Client: What is the target, and where is its binding site?

Consultant: It is a class I cytochrome c from a Gammaproteobacteria bacterium. The site is a loop and the adjoining helix, faced by helices 1 and 3 of a 90-residue minibinder.

Client: The target sequence is MGIQYMYLRFLTKLKKAFTNLILYWCFLTSSISFSQTLQEGIFTEAQAARGAEEYAARCASCHSADLRGNSNSPSLVGLSFMFIWEDRNLGELFEKMSSEMPTENPGSLSQQSYAAILAFIIKSNGFPAGETVLASNAEALSSIQISSQ

The starting binder is PSPHEIAKERRRMLAEMVEALMAEMRARRIDPELYDNVKRKFDAAKAEDAKAKPEDDARVRRRFLDALSLAEGYLDMTPEEREAKAERLR

Structure prediction before any mutation:
């Protein structure tokens, strides 16, 4: 009734402390998990400006200069756009654009051109520019949720 | 719930959003021609919705989205831009 009892209680305390440390580490790693949002400046002004030019040349005839579309082409801005795309990811939008648009010649633009046009659409919805160039592939964009937040 | 039931609930949400924008257009005294243009599109969408079958879900949703985008567009215009649009509807 001595050293062996103290030793077992000590090991139990170490095991409990180690378990708490693992949980704390798991919580810390979860807390530092980074996901990009549209509010973080995920495109550059230069990229959006190029996108505006390409949009005017290739998209505006169907989607209108104001991006609000018409009876044949959906809105790319505002409540109508966000209703469709809220809680989906930017990779899904990029994939749809790059594989299906323009409807007369699907997939005819470069991936960099589709990314520039997407940057222009995001900017036109009131999201800020920053120092990061918007990625030109659906996989890289799949981590970015489309949200008004 | 079935895909058709989900689609109907989402159209109900869209209809409420269009109604809210139309109420805002009234409150701001937006040009009657522009209000009536939104109302025509919205009433047509509701008429199609009342008899919509599962195969109609995507098309009817689009009608509500068109009315929503039109109303929002008019509210975002300057008074001068609205007057130009209203003149074309007269």

Consultant: All structures and binding outcomes here are computed estimates, and none has been measured.

Client: Assess whether E24R damages binding.

Consultant: It does; predicted binding suffers badly. The binder's Glu24, in helix 1, has no steady target contact, yet the arginine variant cannot be placed confidently. The contacts don't explain this.

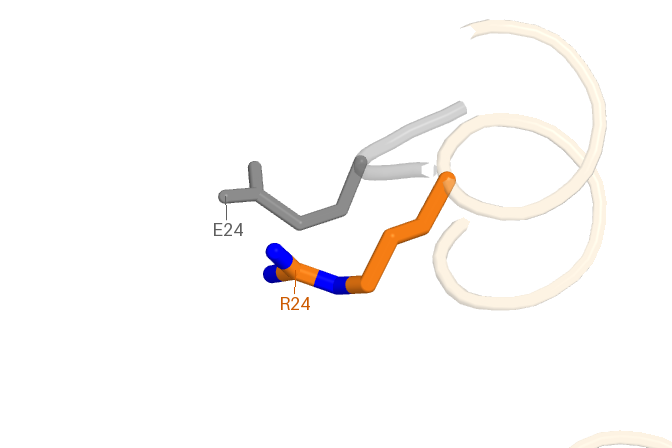
E24R, with no target residue near enough to draw; close-ups show old side chains gray, new ones orange and target residues blue. The close-ups each come from a single predicted structure, whose polar contacts are dashed; the text counts only contacts that most of the models share.

Client: After L14M/D76E, does binding go down?

Consultant: Yes, far down in the prediction, with no reliable pose. Leu14 in helix 1 packs against target Phe83, and Asp76 in helix 3 forms a salt bridge with target Arg68. Both edits preserve the general chemistry, so shape or reach may matter, though neither can be singled out.

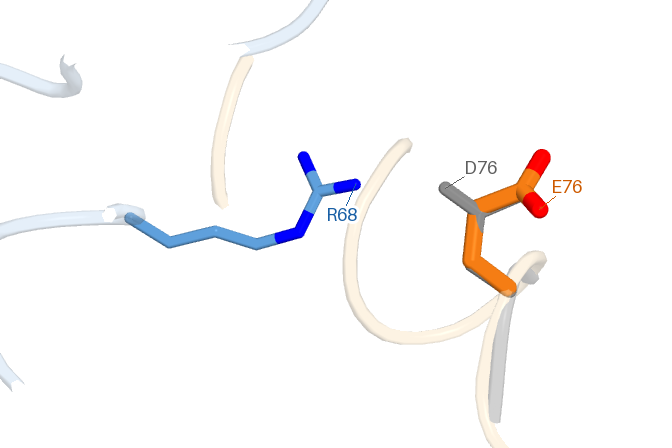
D76E overlaid on the earlier pose, beside target Arg68.

Client: Does G73W improve binding, or is it a liability?

Consultant: It's a predicted liability. Gly73 in helix 3 only grazes target Arg68, and with tryptophan the pose becomes uncertain. The large ring may fit poorly beside that charged loop.

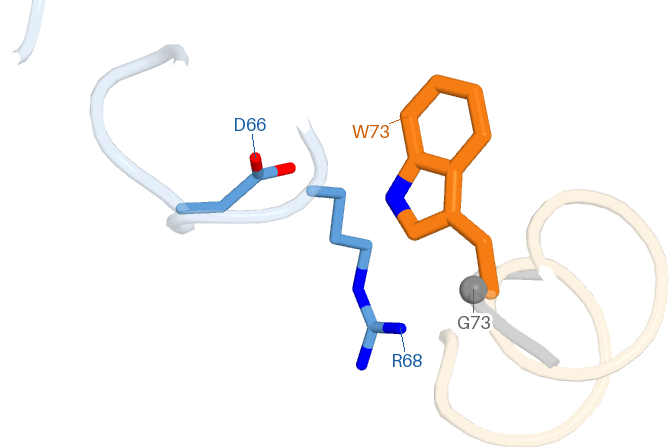
G73W near target Asp66 and Arg68.

Client: Suppose R62H/D66Q were introduced. What would happen?

Consultant: Binding would probably weaken, and no dependable pose emerges. In helix 3, binder Arg62 hydrogen-bonds to the backbone of target Asn70, Ser71 and Ser73, while binder Asp66 brushes Asn70 and Ser71. Histidine may lack the reach for those bonds, but glutamine could also contribute.

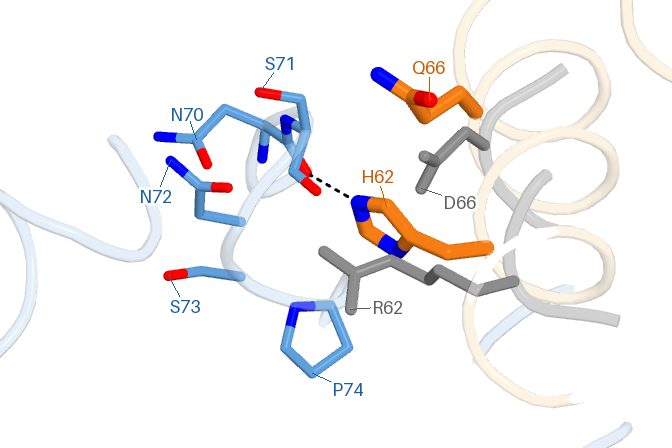
R62H/D66Q beside the target loop from Asn70 to Pro74.

Client: Is G73Y/D76Q predicted to improve on the best design so far?

Consultant: No, it is a step backward, with an unresolved pose. It puts another ring at binder position 73 and removes the charge that pairs Asp76 with target Arg68. Either could be responsible.

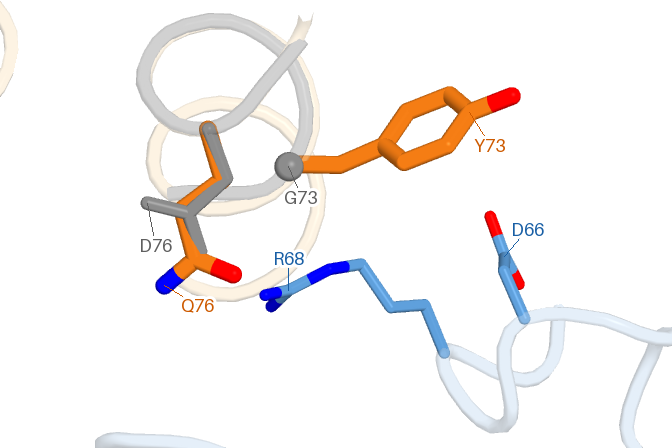
G73Y/D76Q overlaid on the earlier pose, near target Asp66 and Arg68.

Client: Assess whether E72W harms binding.

Consultant: It does; predicted binding drops sharply and the placement is unreliable. Glu72 in helix 3 forms a salt bridge with target Arg68, lies against Gly78 and Leu79, and hydrogen-bonds to the Leu79 backbone. Tryptophan probably cannot replace a carboxylate in those polar roles.

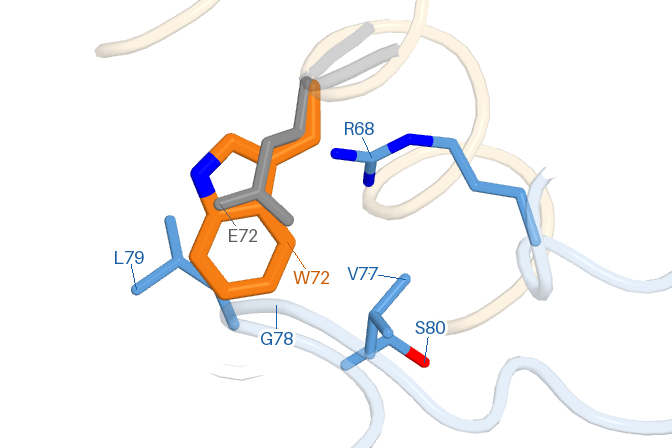
E72W overlaid on the earlier pose, with target Arg68 and Val77 through Ser80.

Client: Does binding fall after L68M?

Consultant: Yes, it is predicted to fall steeply, leaving no convincing pose. The binder's Leu68, in helix 3, rests on target Leu79 and Ser80. Methionine is also hydrophobic, so leucine's branched shape may be what fits.

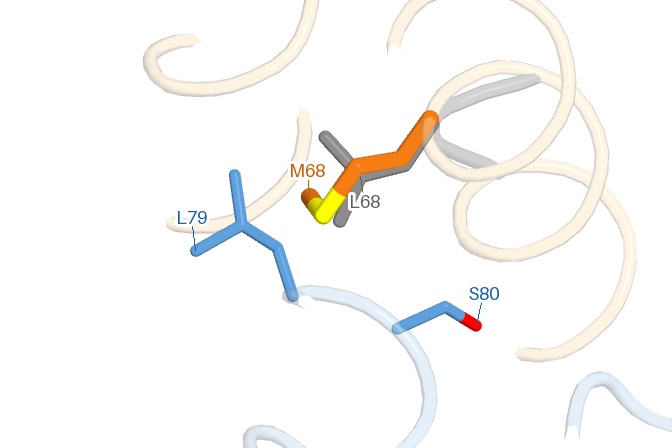
L68M overlaid on the earlier pose, against target Leu79 and Ser80.

Client: Is R10M a help or a liability?

Consultant: A serious liability in the model, which no longer settles on a pose. Arg10 in helix 1 lies against target Phe83 and hydrogen-bonds to its backbone. Methionine keeps a long chain but lacks the charged, polar tip, which may be useful here.

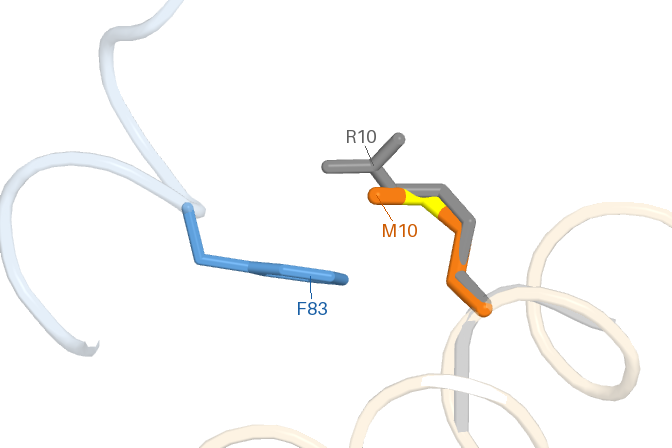
R10M overlaid on the earlier pose, beside target Phe83.

Client: Suppose we introduce L70S. What then?

Consultant: Binding would likely improve. Neither leucine nor serine at this helix 3 position contacts the target steadily, but the pose shifts. Binder Ser69 gains a backbone hydrogen bond to target Ser80, while binder Arg62 leaves target Pro74. The benefit appears indirect, and L70S is carried forward.

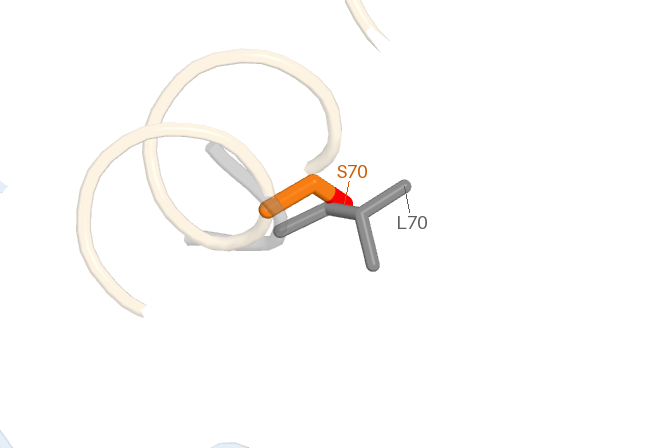
L70S, with no target residue close enough to draw.

Client: Is R10V/G73W expected to beat that new best design?

Consultant: No, it is a large step backward, without a trustworthy pose. Valine gives up Arg10's reach and its hydrogen bond to target Phe83, and Trp73 has already fared poorly alone. Both may contribute.

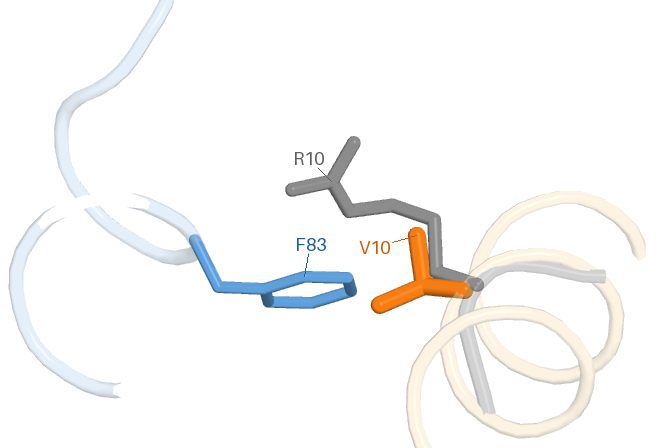
R10V overlaid on the earlier pose, beside target Phe83.

Client: Assess whether G73Q damages binding.

Consultant: It does, severely in the prediction. Replacing the binder's glycine beside target Arg68 again leaves the pose uncertain. Glutamine is polar and flexible, so the trouble extends beyond aromatic rings, and glycine's faint contact doesn't explain it.

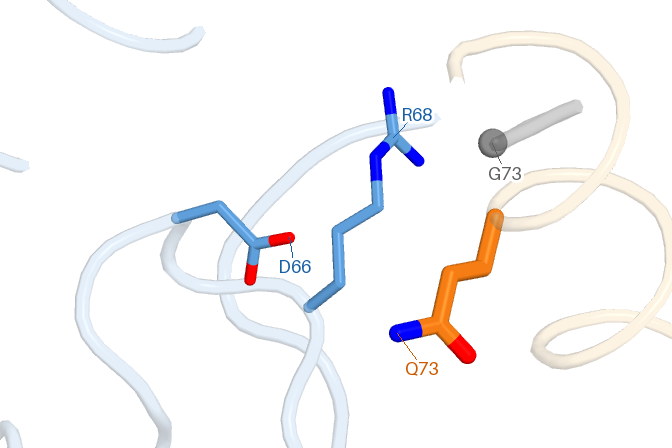
G73Q near target Asp66 and Arg68.

Client: With R10F/D76Q, does binding decline?

Consultant: Yes, predicted binding declines greatly, and no clear arrangement emerges. Phenylalanine could in principle stack on target Phe83, but it lacks Arg10's polar tip, while Gln76 cannot form the salt bridge to target Arg68. Their effects can't be separated.

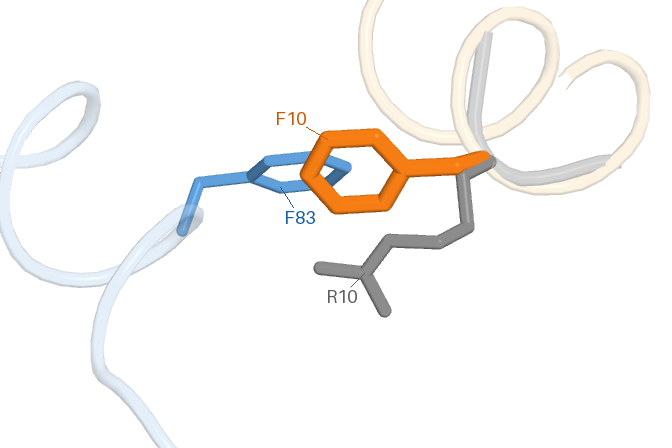
R10F overlaid on the earlier pose, beside target Phe83.

Client: Does M13K/I30L help or hurt?

Consultant: It improves predicted binding. In the best design so far, Met13 in helix 1 only skims target Phe83, whereas Lys13 packs against it, plausibly through its long carbon chain. Binder position 30, in a loop, has no steady target contact before or after. Neither edit is isolated, and both are kept.

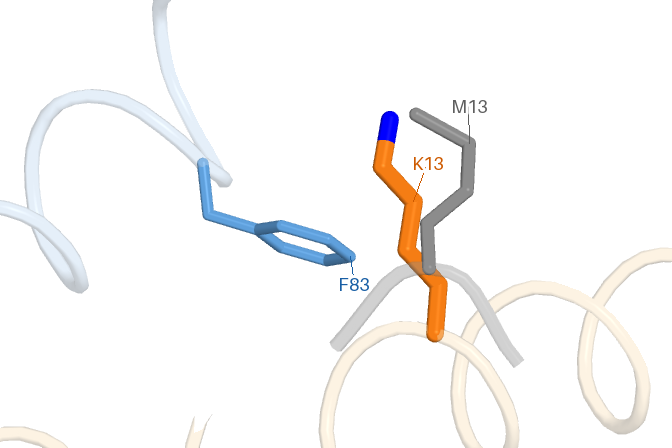
M13K beside target Phe83.

Client: What would happen if L68H were added?

Consultant: Binding would probably weaken greatly, with no credible pose. Binder Leu68 sits against target Leu79, and a polar ring seems a poor partner there. Together with the methionine result, this suggests a need for leucine's shape as well as its hydrophobicity.

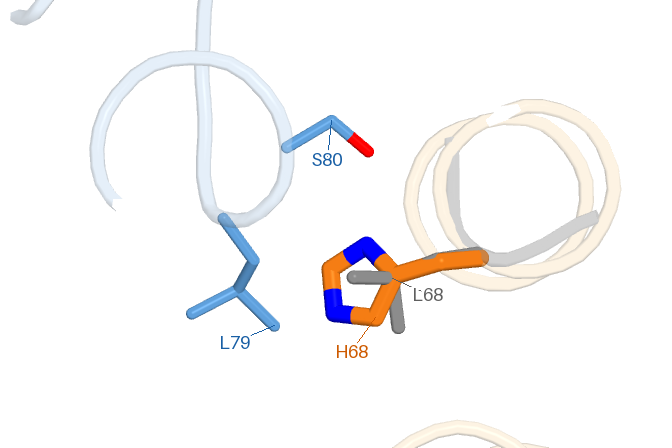
L68H overlaid on the earlier pose, against target Leu79 and Ser80.

Client: Is K13V/D66L predicted to be an improvement?

Consultant: No, it is a major setback, and the binder's placement is doubtful. Lys13 packs on target Phe83, and binder Asp66 now lies against target Asn70 and Ser71. Valine may be too short, or leucine too greasy for that polar loop.

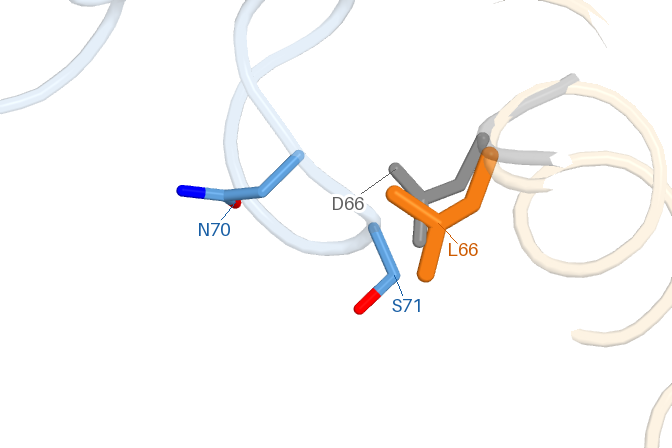
D66L overlaid on the earlier pose, beside target Asn70 and Ser71.

Client: Assess whether R10G/G73R impairs binding.

Consultant: It does; predicted binding suffers. Arg73 makes a salt bridge with the target's Asp66, packs on its Arg68 and hydrogen-bonds to its Gly69 backbone. Binder Met17 also gains contact with target Leu79, and binder Glu72 bonds to the target's Ser80 backbone.

However, Gly10 scarcely reaches target Phe83, Met17 loses that ring, and binder Arg62 releases target Ser71. These losses may outweigh the gains, and Arg73's own effect is unknown.

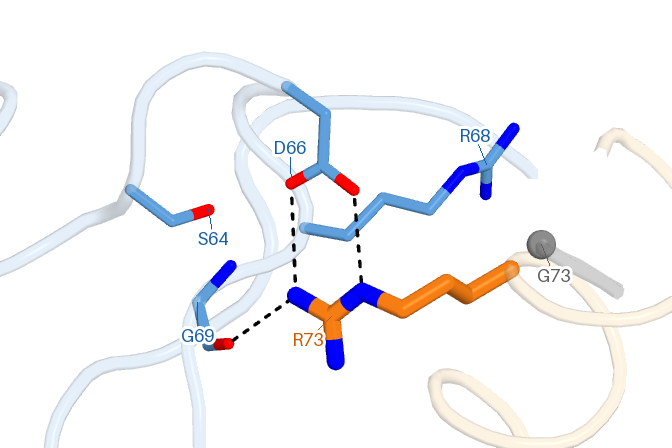
G73R with target Ser64, Asp66, Arg68 and Gly69.

Client: After L68F/S69V, does binding drop?

Consultant: Yes, heavily in the model, with no secure pose. Phenylalanine may be too bulky where Leu68 meets target Leu79. Ser69 in helix 3 hydrogen-bonds to target Ser75 and the Arg68 backbone, and through its own backbone to Ser80. Valine lacks its hydroxyl, so either edit could be costly.

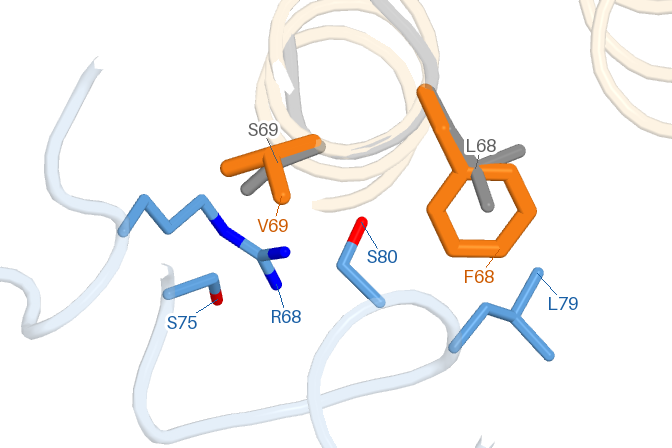
L68F/S69V overlaid on the earlier pose, with target Arg68, Ser75, Leu79 and Ser80.

Client: Is M22L an asset or a liability?

Consultant: Neither; it's about neutral in the prediction. This helix 1 position has no steady target contact with either hydrophobic side chain. The best design so far keeps Met22.

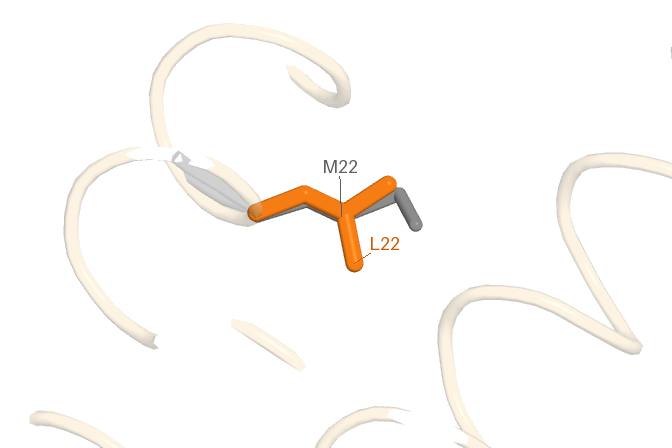
M22L, with no target residue within drawing range.

Client: Suppose R61E were introduced. How would binding respond?

Consultant: It would likely improve, and the edit is kept. Arg61 in helix 3 has no steady target contact, and Glu61 just brushes target Phe83. Binder Met17 gains packing on target Leu79, while binder Arg10 loses its hydrogen bond to the Phe83 backbone, so that bond appears dispensable. The charge reversal may subtly reseat the helices, but the contacts offer no firm explanation.

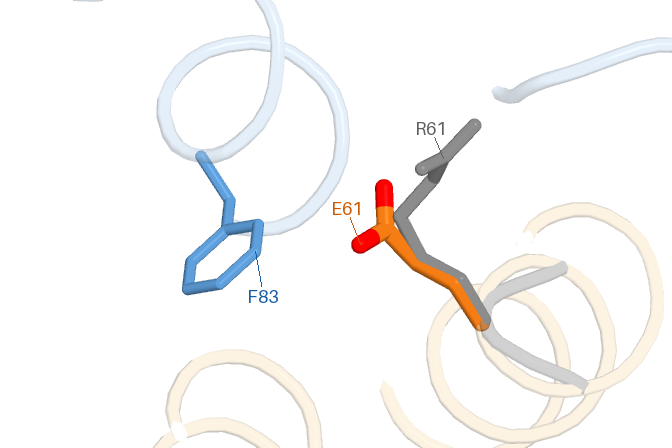
R61E near target Phe83.

Client: Which design is best overall?

Consultant: The one carrying M13K/I30L/R61E/L70S. It has a confidently modelled interface and is predicted to bind far better than the start.

Its sequence is PSPHEIAKERRRKLAEMVEALMAEMRARRLDPELYDNVKRKFDAAKAEDAKAKPEDDARVERRFLDALSSAEGYLDMTPEEREAKAERLR

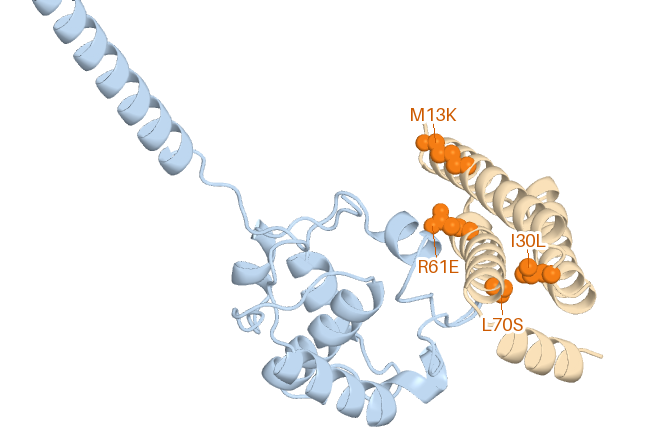
The final complex, with the target pale blue, the binder pale orange and side chains that differ from the start as orange spheres.

Client: What does this target want from a binder?

Consultant: The predictions favor hydrophobic cover for the target's helix. Binder Leu14, Met17, Leu21, Leu65 and Leu68 provide it across target Leu79, Phe83 and Ile84, with Arg10 also lying against Phe83. Leucine at 68 and arginine at 10 are preferred over every replacement tried, though some replacements come paired with other edits.

Along the target's loop, they favor polar side chains. The binder's acidic Glu72 and Asp76 pair with target Arg68, its small Ser69 hydrogen-bonds to Ser75, and its Arg62 and Asp66 meet the stretch around Ser71.

They argue against tryptophan at binder position 72, tryptophan or glutamine at 73, and arginine at 24, and against assuming that a similar side chain is a safe swap. The predicted gains come from the margins: Ser70, Glu61 and the Lys13/Leu30 pair, all of which leave the central interface residues in place.